How can a small helical protein grip a surface that mixes flexible, charged side chains with nonpolar patches and exposed backbone? That is the problem posed by this Myb-like domain-containing protein from Aphanomyces astaci, whose site spans helices and loops rich in arginine and lysine.

Target: MATASKRRFTEEEDVMLLREVNARMPFRVRRGAVMDAWAEVAAALLSHEDFDRPGFDAKRAHNRFTLLLEGHRGDNRESMRASGVDEEYSEKMQLLDELLSAYDDNKAAERGRLEEAQREADRIESLG

Starting 63-residue minibinder: QDLLEEAFEAFYEEWMESDPDLEDDLDDEAGGDPSRKRKIRRKLRDAAREWFDDWIDEYLRSQ

The predicted pose of the binder on its target:
């Protein structure tokens, strides 16, 4: 008799998600397109027979990605303190390294644009 | 402005409730470390706010 199994993500599922995020970079799209970009990630995953998660959607894809990314950020910080050597450098870790860098670069670029816009607004306000 | 914060809080509550595995997944990722859990949860909330802002912008544009 099969027992109820937990609905935890497997490493295979996480790699499939991270591959799609790496291909589509949904956090880079313009304002107003973010929800559609994450929906495309979820739809691509649902099209695969090996990704059997009925009800998976844009929100869940975004949430899982955020958990994996921030967990990896924390692991990198601790790994550099404890050891510089791992037994194996997995595809999951490769994807997360690349995505963490891309995500942080995008956030820095957004901050730069916001700071530039603020300086322009301050200039305009000072003319009044 | 206070209305937007109230709207976000309602959005975030629904966001967390609509993904019923999220809290368990967060616990697993935190590995029993309360500090790590708080850091990741804060990032989840920040991400939800960005999504909320994007959704609000799209809704207003579509009106």
């Amino acid at each position: 008799m099969a027992t109820a199994s937990k609905r935890r993500f497997t490493e295979e599922e996480d790699v499939m998600l991270l591959r799609e995020v790496n291909a589509r970079m949904p956090f880079r799209v313009r304002r107003g397109a973010v929800m559609d970009a994450w929906a495309e990630v979820a739809a691509a995953l649902l099209s695969h027979e090996d990704f059997d998660r009925p009800g998976f959607d844009a929100k869940r894809a975004h949430n899982r990605f955020t958990l994996l990314l921030e967990g990896h950020r924390g692991d990198n910080r601790e790994s550099m303190r404890a050891s510089g050597v791992d037994e194996e450098y997995s595809e999951k870790m490769q994807l997360l390294d690349e995505l963490l860098s891309a995500y942080d670069d995008n956030k820095a670029a957004e901050r730069g644009r916001l700071e530039e816009a603020q300086r322009e607004a301050d200039r305009i306000e000072s003319l009044g | 402005q206070d209305l937007l914060e109230e709207a976000f809080e309602a959005f975030y509550e629904e966001w967390m409730e609509s993904d019923p595995d999220l809290e368990d997944d967060l616990d697993d990722e935190a590995g029993g470390d309360p500090s790590r859990k708080r850091k990741i949860r804060r990032k989840l909330r920040d991400a939800a706010r960005e999504w909320f802002d994007d959704w609000i912008d799209e809704y207003l544009r579509s009106q």

Every structure here, and every gain, loss or tie, is a computational estimate rather than a measurement. Each mutant edits the incumbent, the best binder so far, and is compared with it. Edits carry forward only when a mutant becomes the incumbent.

## Mutant 1: D19Y/R36M

Binder Asp19 forms a salt bridge with target Arg60 and hydrogen-bonds to Asn63. Binder Arg36 pairs with target Asp75 and bonds to the Gly71 backbone. Is D19Y/R36M a good idea for binding?

Prediction: A bad idea; binding drops.

Tyr19 merely rests against target Asn63, and Met36 grazes Glu70 and Gly74. Losing the charge pairs and hydrogen bonds probably hurts, though neither edit is tested alone.

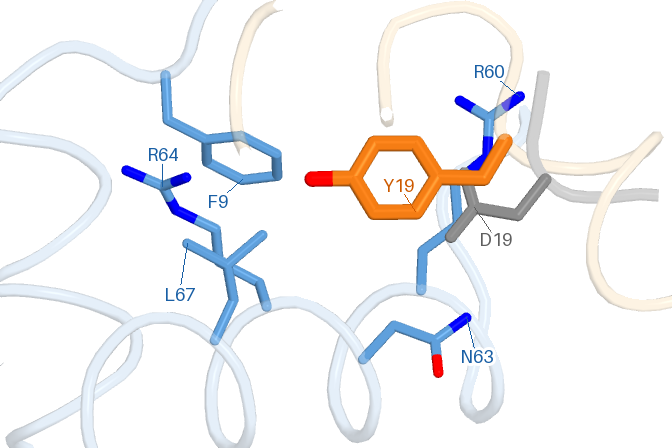
D19Y near target Arg60, Asn63 and Arg64, with the old side chain gray, the new one orange and target residues blue. In every panel, a dashed line is a polar contact in that particular model; the text goes by what most predictions agree on, which may be fewer bonds.

## Mutant 2: S18T

Binder Ser18 hydrogen-bonds to target Lys59 and, through its backbone, to Arg60. Could S18T boost affinity?

Prediction: No, binding likely stays level.

Threonine keeps the hydroxyl and both bonds, so its extra methyl seems immaterial. Binder Asp19 loses its bridge to target Arg60 without evident cost.

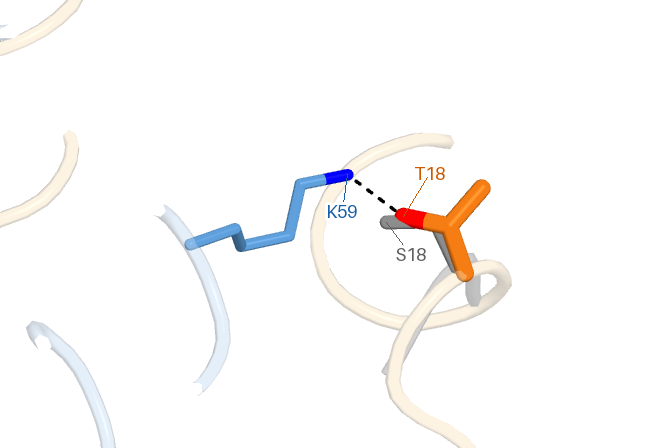
S18T beside target Lys59.

## Mutant 3: D25E

Binder Asp25 only brushes target Phe9, Arg64 and Leu67. Is D25E expected to enhance or reduce affinity?

Prediction: Expected to do neither.

The longer Glu25 meets target Phe9 and pairs with Arg64, while binder Trp15 loses touch with target His62. These changes may cancel.

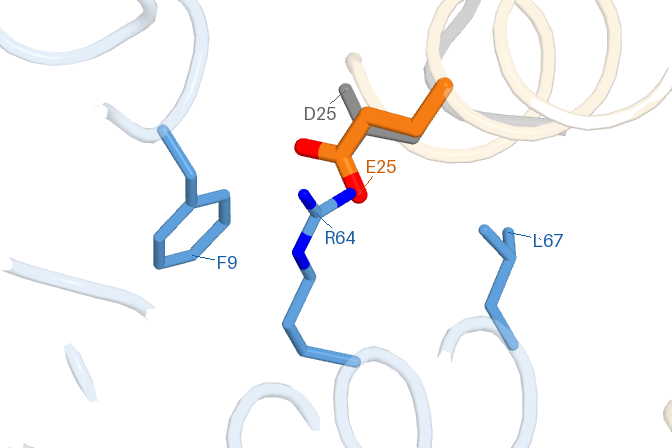
D25E near target Phe9, Arg64 and Leu67.

## Mutant 4: S18E

Binder Ser18 still offers target Lys59 a neutral hydrogen bond. Does S18E leave binding better or worse than the incumbent's?

Prediction: Better.

Glu18 forms a salt bridge with target Lys59 and retains the backbone bond to Arg60. Since threonine changed little, a negative charge within reach of the lysine is the likely benefit. This mutant becomes the incumbent.

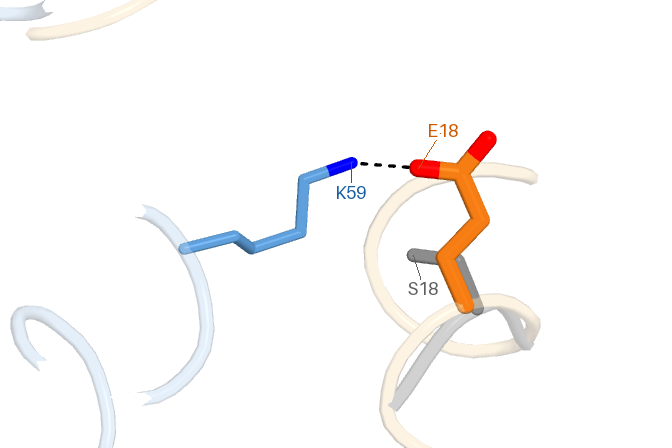
S18E beside target Lys59.

## Mutant 5: E18H/L22A/K43N/R61D

Binder Glu18 pairs with target Lys59, Leu22 lies against target Asn63, Lys43 against target Glu70, and Arg61 skims target Gly32. Does E18H/L22A/K43N/R61D improve complementarity?

Prediction: No, binding worsens greatly.

His18 trades the salt bridge for a hydrogen bond to target Asp57, and Ala22 scarcely reaches target Leu67. Asn43 bonds to target Glu70, while Asp61 makes no lasting contact. Lost charge pairing and nonpolar bulk are plausible causes, but cannot be separated.

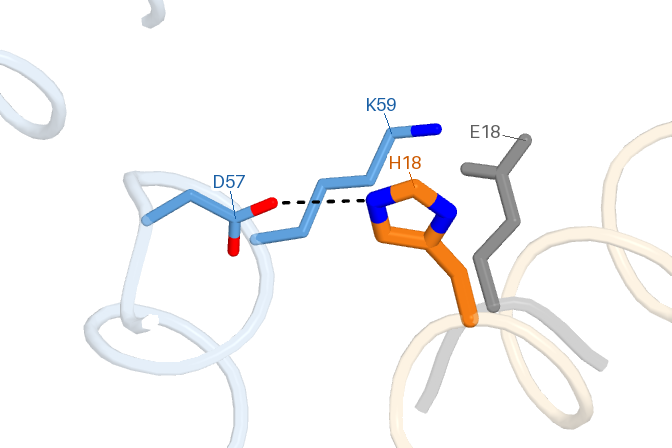
E18H near target Asp57 and Lys59.

## Mutant 6: Q1D/D24R/A48M/Y59W

Binder Gln1, Asp24 and Tyr59 have no stable target contacts, and Ala48 just grazes target His62. Does Q1D/D24R/A48M/Y59W enhance binding?

Prediction: Yes, it enhances binding.

Arg24 hydrogen-bonds to target Ser5 and the Lys6 backbone, and lies along Arg8 despite their like charges. Binder Asp21 now bonds to that Ser5 and backbone too. Met48 makes only glancing contact, and Asp1 and Trp59 none. Engaging the target's N-terminal loop may explain the gain, though no edit is isolated. The new incumbent carries all four.

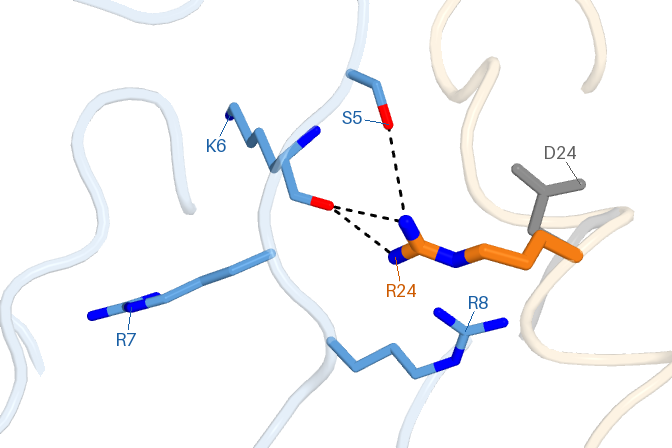
D24R beside target Ser5, Lys6, Arg7 and Arg8.

## Mutant 7: E29I/E50V

Binder Glu29 rests on target Leu67 and Gly71, and binder Glu50 pairs with target Lys107. Is E29I/E50V a good idea or a bad one?

Prediction: A good idea; affinity rises.

Ile29 gives target Leu67 a nonpolar neighbor, plausibly a better match than a carboxylate. Val50 gives up the salt bridge, while binder Asp54 gains contact with target Arg30 and a bond to the Arg31 backbone. Either region could be responsible. Both edits join the incumbent.

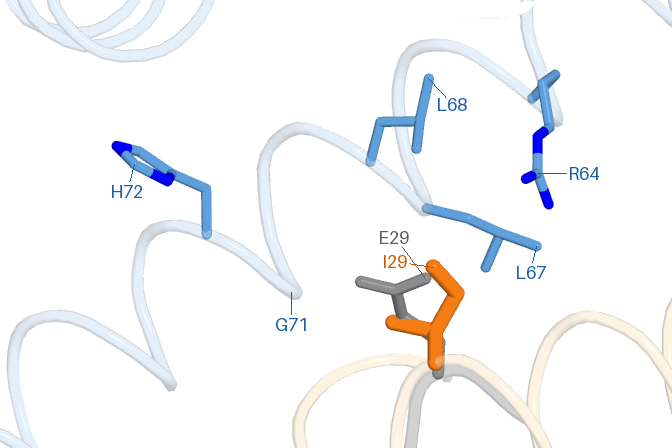
E29I near target Leu67, Leu68 and Gly71.

## Mutant 8: W51E/R61E

Binder Trp51 nestles among target Val34, Met35, Trp38, Ala58, Lys59 and His62. Binder Arg61 skims target Arg31 and Gly32. Could W51E/R61E raise affinity?

Prediction: No, it likely reduces binding sharply.

Glu51 reaches only target Val34 and Met35, and Glu61 holds no contact. Replacing a broad ring with a charge in a largely nonpolar pocket is probably costly, although R61E may contribute.

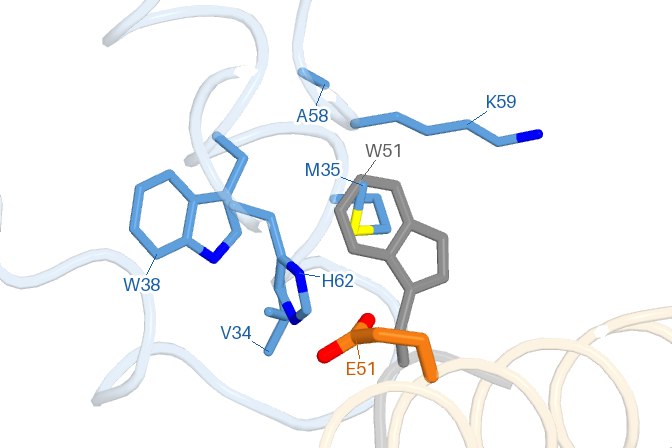
W51E among target Val34, Met35, Trp38 and His62.

## Mutant 9: D25E/D28E

Binder Asp25 lightly contacts target Arg8, Phe9, Arg64 and Leu67, while binder Asp28 pairs with target Arg8. Should D25E/D28E be affinity-enhancing or affinity-reducing?

Prediction: Expected to be strongly reducing.

Glu28 keeps the bridge, and Glu25 meets target Phe9. Farther away, binder Asp54 slips from target Arg30 and the Arg31 backbone. The local contacts do not explain so large a drop.

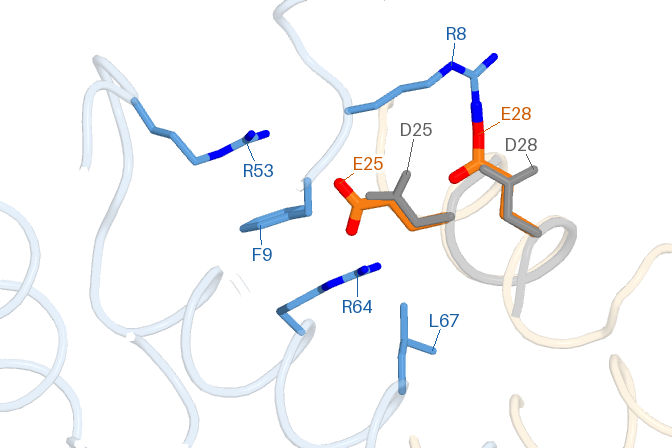
D25E/D28E near target Arg8, Phe9 and Arg64.

## Mutant 10: D21E/L22Q/W51I/R61Q

Binder Asp21 bonds to target Ser5 and the Lys6 backbone, and binder Leu22 covers target Asn63 and Leu67. Binder Trp51 fills its pocket, and Arg61 skims the target's Arg31 loop. Does D21E/L22Q/W51I/R61Q bind better or worse?

Prediction: Much worse.

Glu21 loses the hydrogen bonds, Gln22 leaves target Leu67, and Gln61 makes no stable contact. Ile51 reaches only target Met35 and His62, suggesting that a smaller nonpolar group cannot fill the pocket. Any of these could matter.

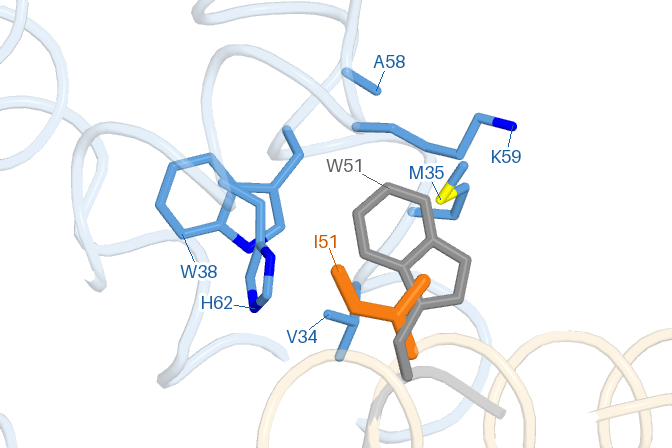
W51I among target Met35, Trp38 and His62.

## Mutant 11: D21W/R24M

Binder Asp21 and Arg24 both bond to the target's Lys6 backbone, and Asp21 also to target Ser5. Does D21W/R24M improve the fit?

Prediction: No, binding worsens markedly.

Trp21 leans on target Lys6 and Arg60, and Met24 on target Lys6, Arg7 and Arg8. The hydrogen bonds vanish, and surface contact apparently cannot replace them, even with the repulsion from target Arg8 removed.

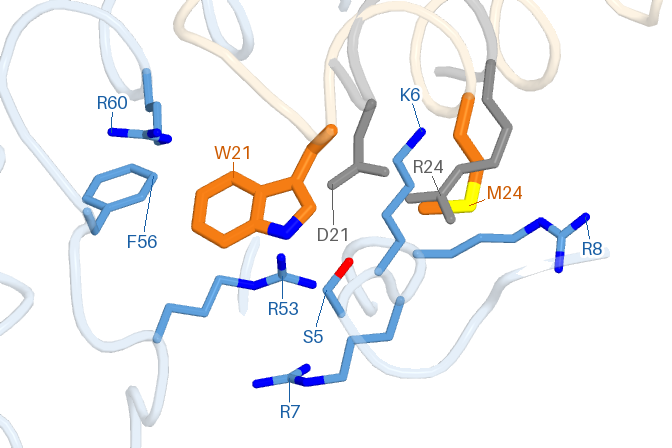
D21W/R24M near target Ser5, Lys6, Arg8 and Arg60.

## Mutant 12: R61I

Binder Arg61 makes only slight contact with target Arg31 and Gly32. Does R61I strengthen binding?

Prediction: No, it weakens binding greatly.

Ile61 has no persistent target contact, and binder Asp54 loses target Arg30 and the Arg31 backbone. Arginine might support this region indirectly, but its own contacts do not account for the drop. The edit also complicates blaming Trp51 replacement in mutants 8 and 10, which both changed Arg61.

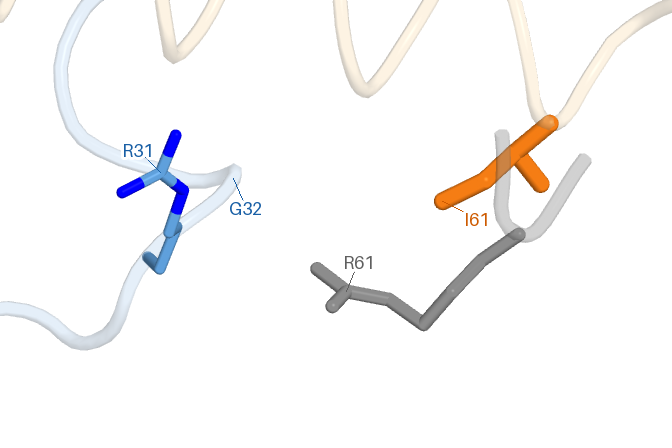
R61I near target Arg31 and Gly32.

## Mutant 13: D19S/M48S

Binder Asp19 hydrogen-bonds to target Asn63, and binder Met48 brushes target His62 and Asn63. Is D19S/M48S good or bad for binding?

Prediction: Bad; binding drops steeply.

Ser19 bonds to target Lys59 instead, Ser48 falls out of contact, and binder Trp15 leaves target His62. The smaller side chains may leave this central patch less well supported.

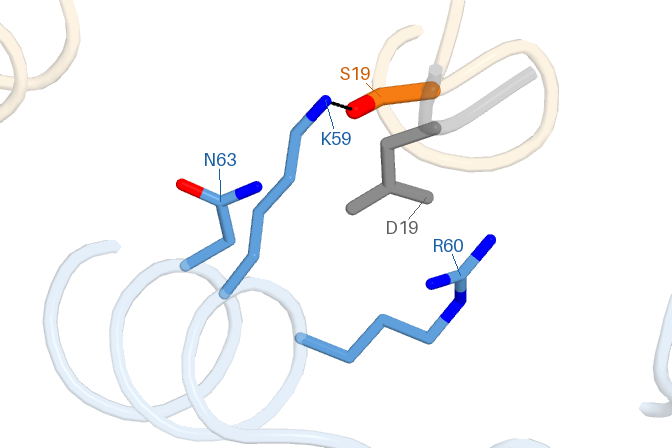
D19S near target Lys59, Arg60 and Asn63.

## Mutant 14: D25E

Binder Asp25 sits loosely beside target Arg8, Phe9, Arg64 and Leu67. Could D25E boost affinity in the present incumbent?

Prediction: No, it likely cuts binding substantially.

Glu25 meets target Phe9 without the Arg64 bridge seen in mutant 3. Binder Trp15, Trp51 and Asp54 lose target His62, Val34 and Arg30, respectively. An edit's effect seems to depend on its background, and this one alone could account for mutant 9.

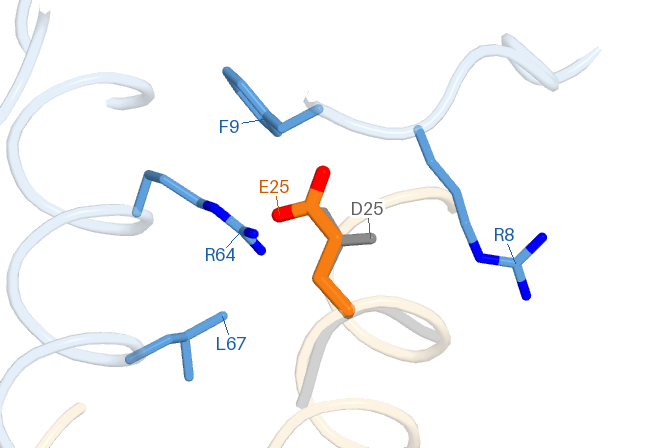
D25E near target Arg8, Phe9, Arg64 and Leu67.

## Mutant 15: D19S/D28N/D54P/E58F

Binder Asp19 bonds to target Asn63, and binder Asp28 pairs with target Arg8. Binder Asp54 hydrogen-bonds along the target backbone from Arg31 to Val34, and binder Glu58 rests on target Gly32. Is D19S/D28N/D54P/E58F expected to raise or lower affinity?

Prediction: Expected to lower it greatly.

Ser19 and Asn28 barely reach their former partners, while Pro54 and Phe58 lose contact. Proline cannot replace a carboxylate's hydrogen bonds and tends to disrupt helices, making it a likely, though unproven, culprit.

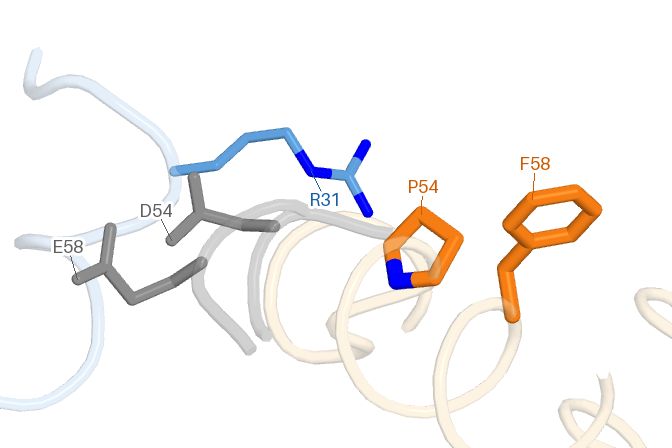
D54P/E58F near target Arg31, with the old binder overlaid on the new pose.

## Mutant 16: L26E/I29W

Binder Leu26 and Ile29 both sit against target Leu67. Does L26E/I29W leave binding stronger or weaker?

Prediction: Far weaker.

Glu26 stays against target Leu67, and Trp29 spreads over it onto Glu70 and Gly71. Binder Asp21 loses its bonds to target Ser5 and Lys6. A charge beside leucine may be unfavorable, or the bulky ring may shift the binder's helix.

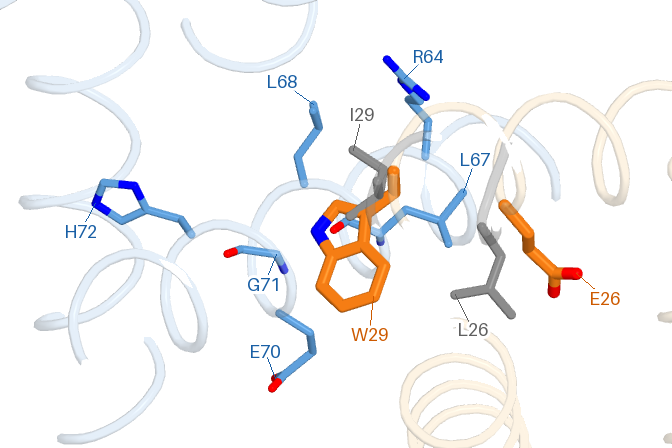
L26E/I29W near target Leu67, Glu70 and Gly71.

## Mutant 17: R61Y

Binder Arg61 remains at the fringe of target Arg31 and Gly32. Does R61Y improve complementarity?

Prediction: No, binding worsens considerably.

Tyr61 finds no stable partner, and binder Asp54 again loses target Arg30 and the Arg31 backbone. Those losses also occur in mutants that keep Arg61, so the cause remains uncertain.

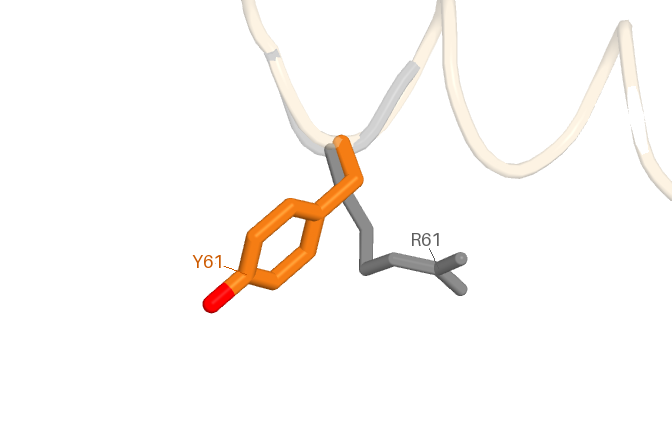
R61Y with the old binder overlaid on the new pose, and no target residue near enough to draw.

## What the predictions favor

The best design is mutant 7, carrying Q1D/S18E/D24R/E29I/A48M/E50V/Y59W. It is predicted to bind far better than the start, with a confidently modelled interface.

Final binder: DDLLEEAFEAFYEEWMEEDPDLERDLDDIAGGDPSRKRKIRRKLRDAMRVWFDDWIDEWLRSQ

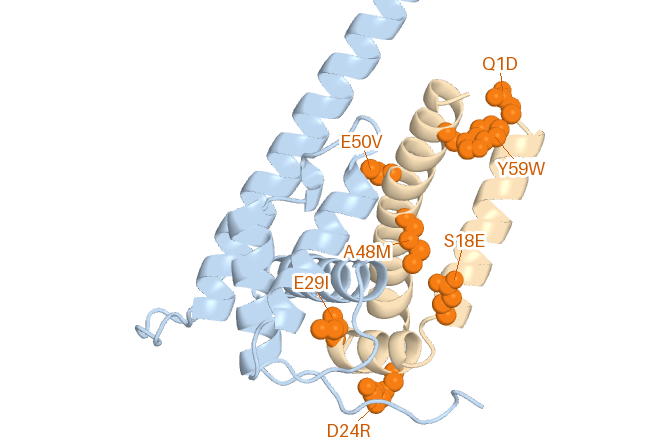
The final complex, with the target pale blue, the binder pale orange and side chains that differ from the start as orange spheres.

The predictions favor large aromatics at the center: binder Trp51 in the pocket around target Met35, Trp38 and His62, and binder Trp15 against target Lys59, His62 and Asn63. Target Leu67 appears to suit aliphatic neighbors, supplied by binder Leu22, Leu26 and Ile29.

Around these, they favor well-placed polar groups. Binder Glu18 pairing with target Lys59 is the only gain traced to a single edit. Binder Asp19 bonds to target Asn63, Asp28 pairs with target Arg8, and Arg36 with target Asp75 and Glu78. The target's exposed backbone takes hydrogen bonds from binder Asp21 and Arg24 at Lys6, and from binder Asp54 along Arg31 to Val34.

The predictions argue against shrinking Trp51, putting charge in the nonpolar patches, or swapping hydrogen-bonding groups for bulk or proline, though that evidence comes from combined edits. They also favor keeping binder Asp25 and Arg61, whose faint contacts give little warning of the computed cost of replacing them in this design.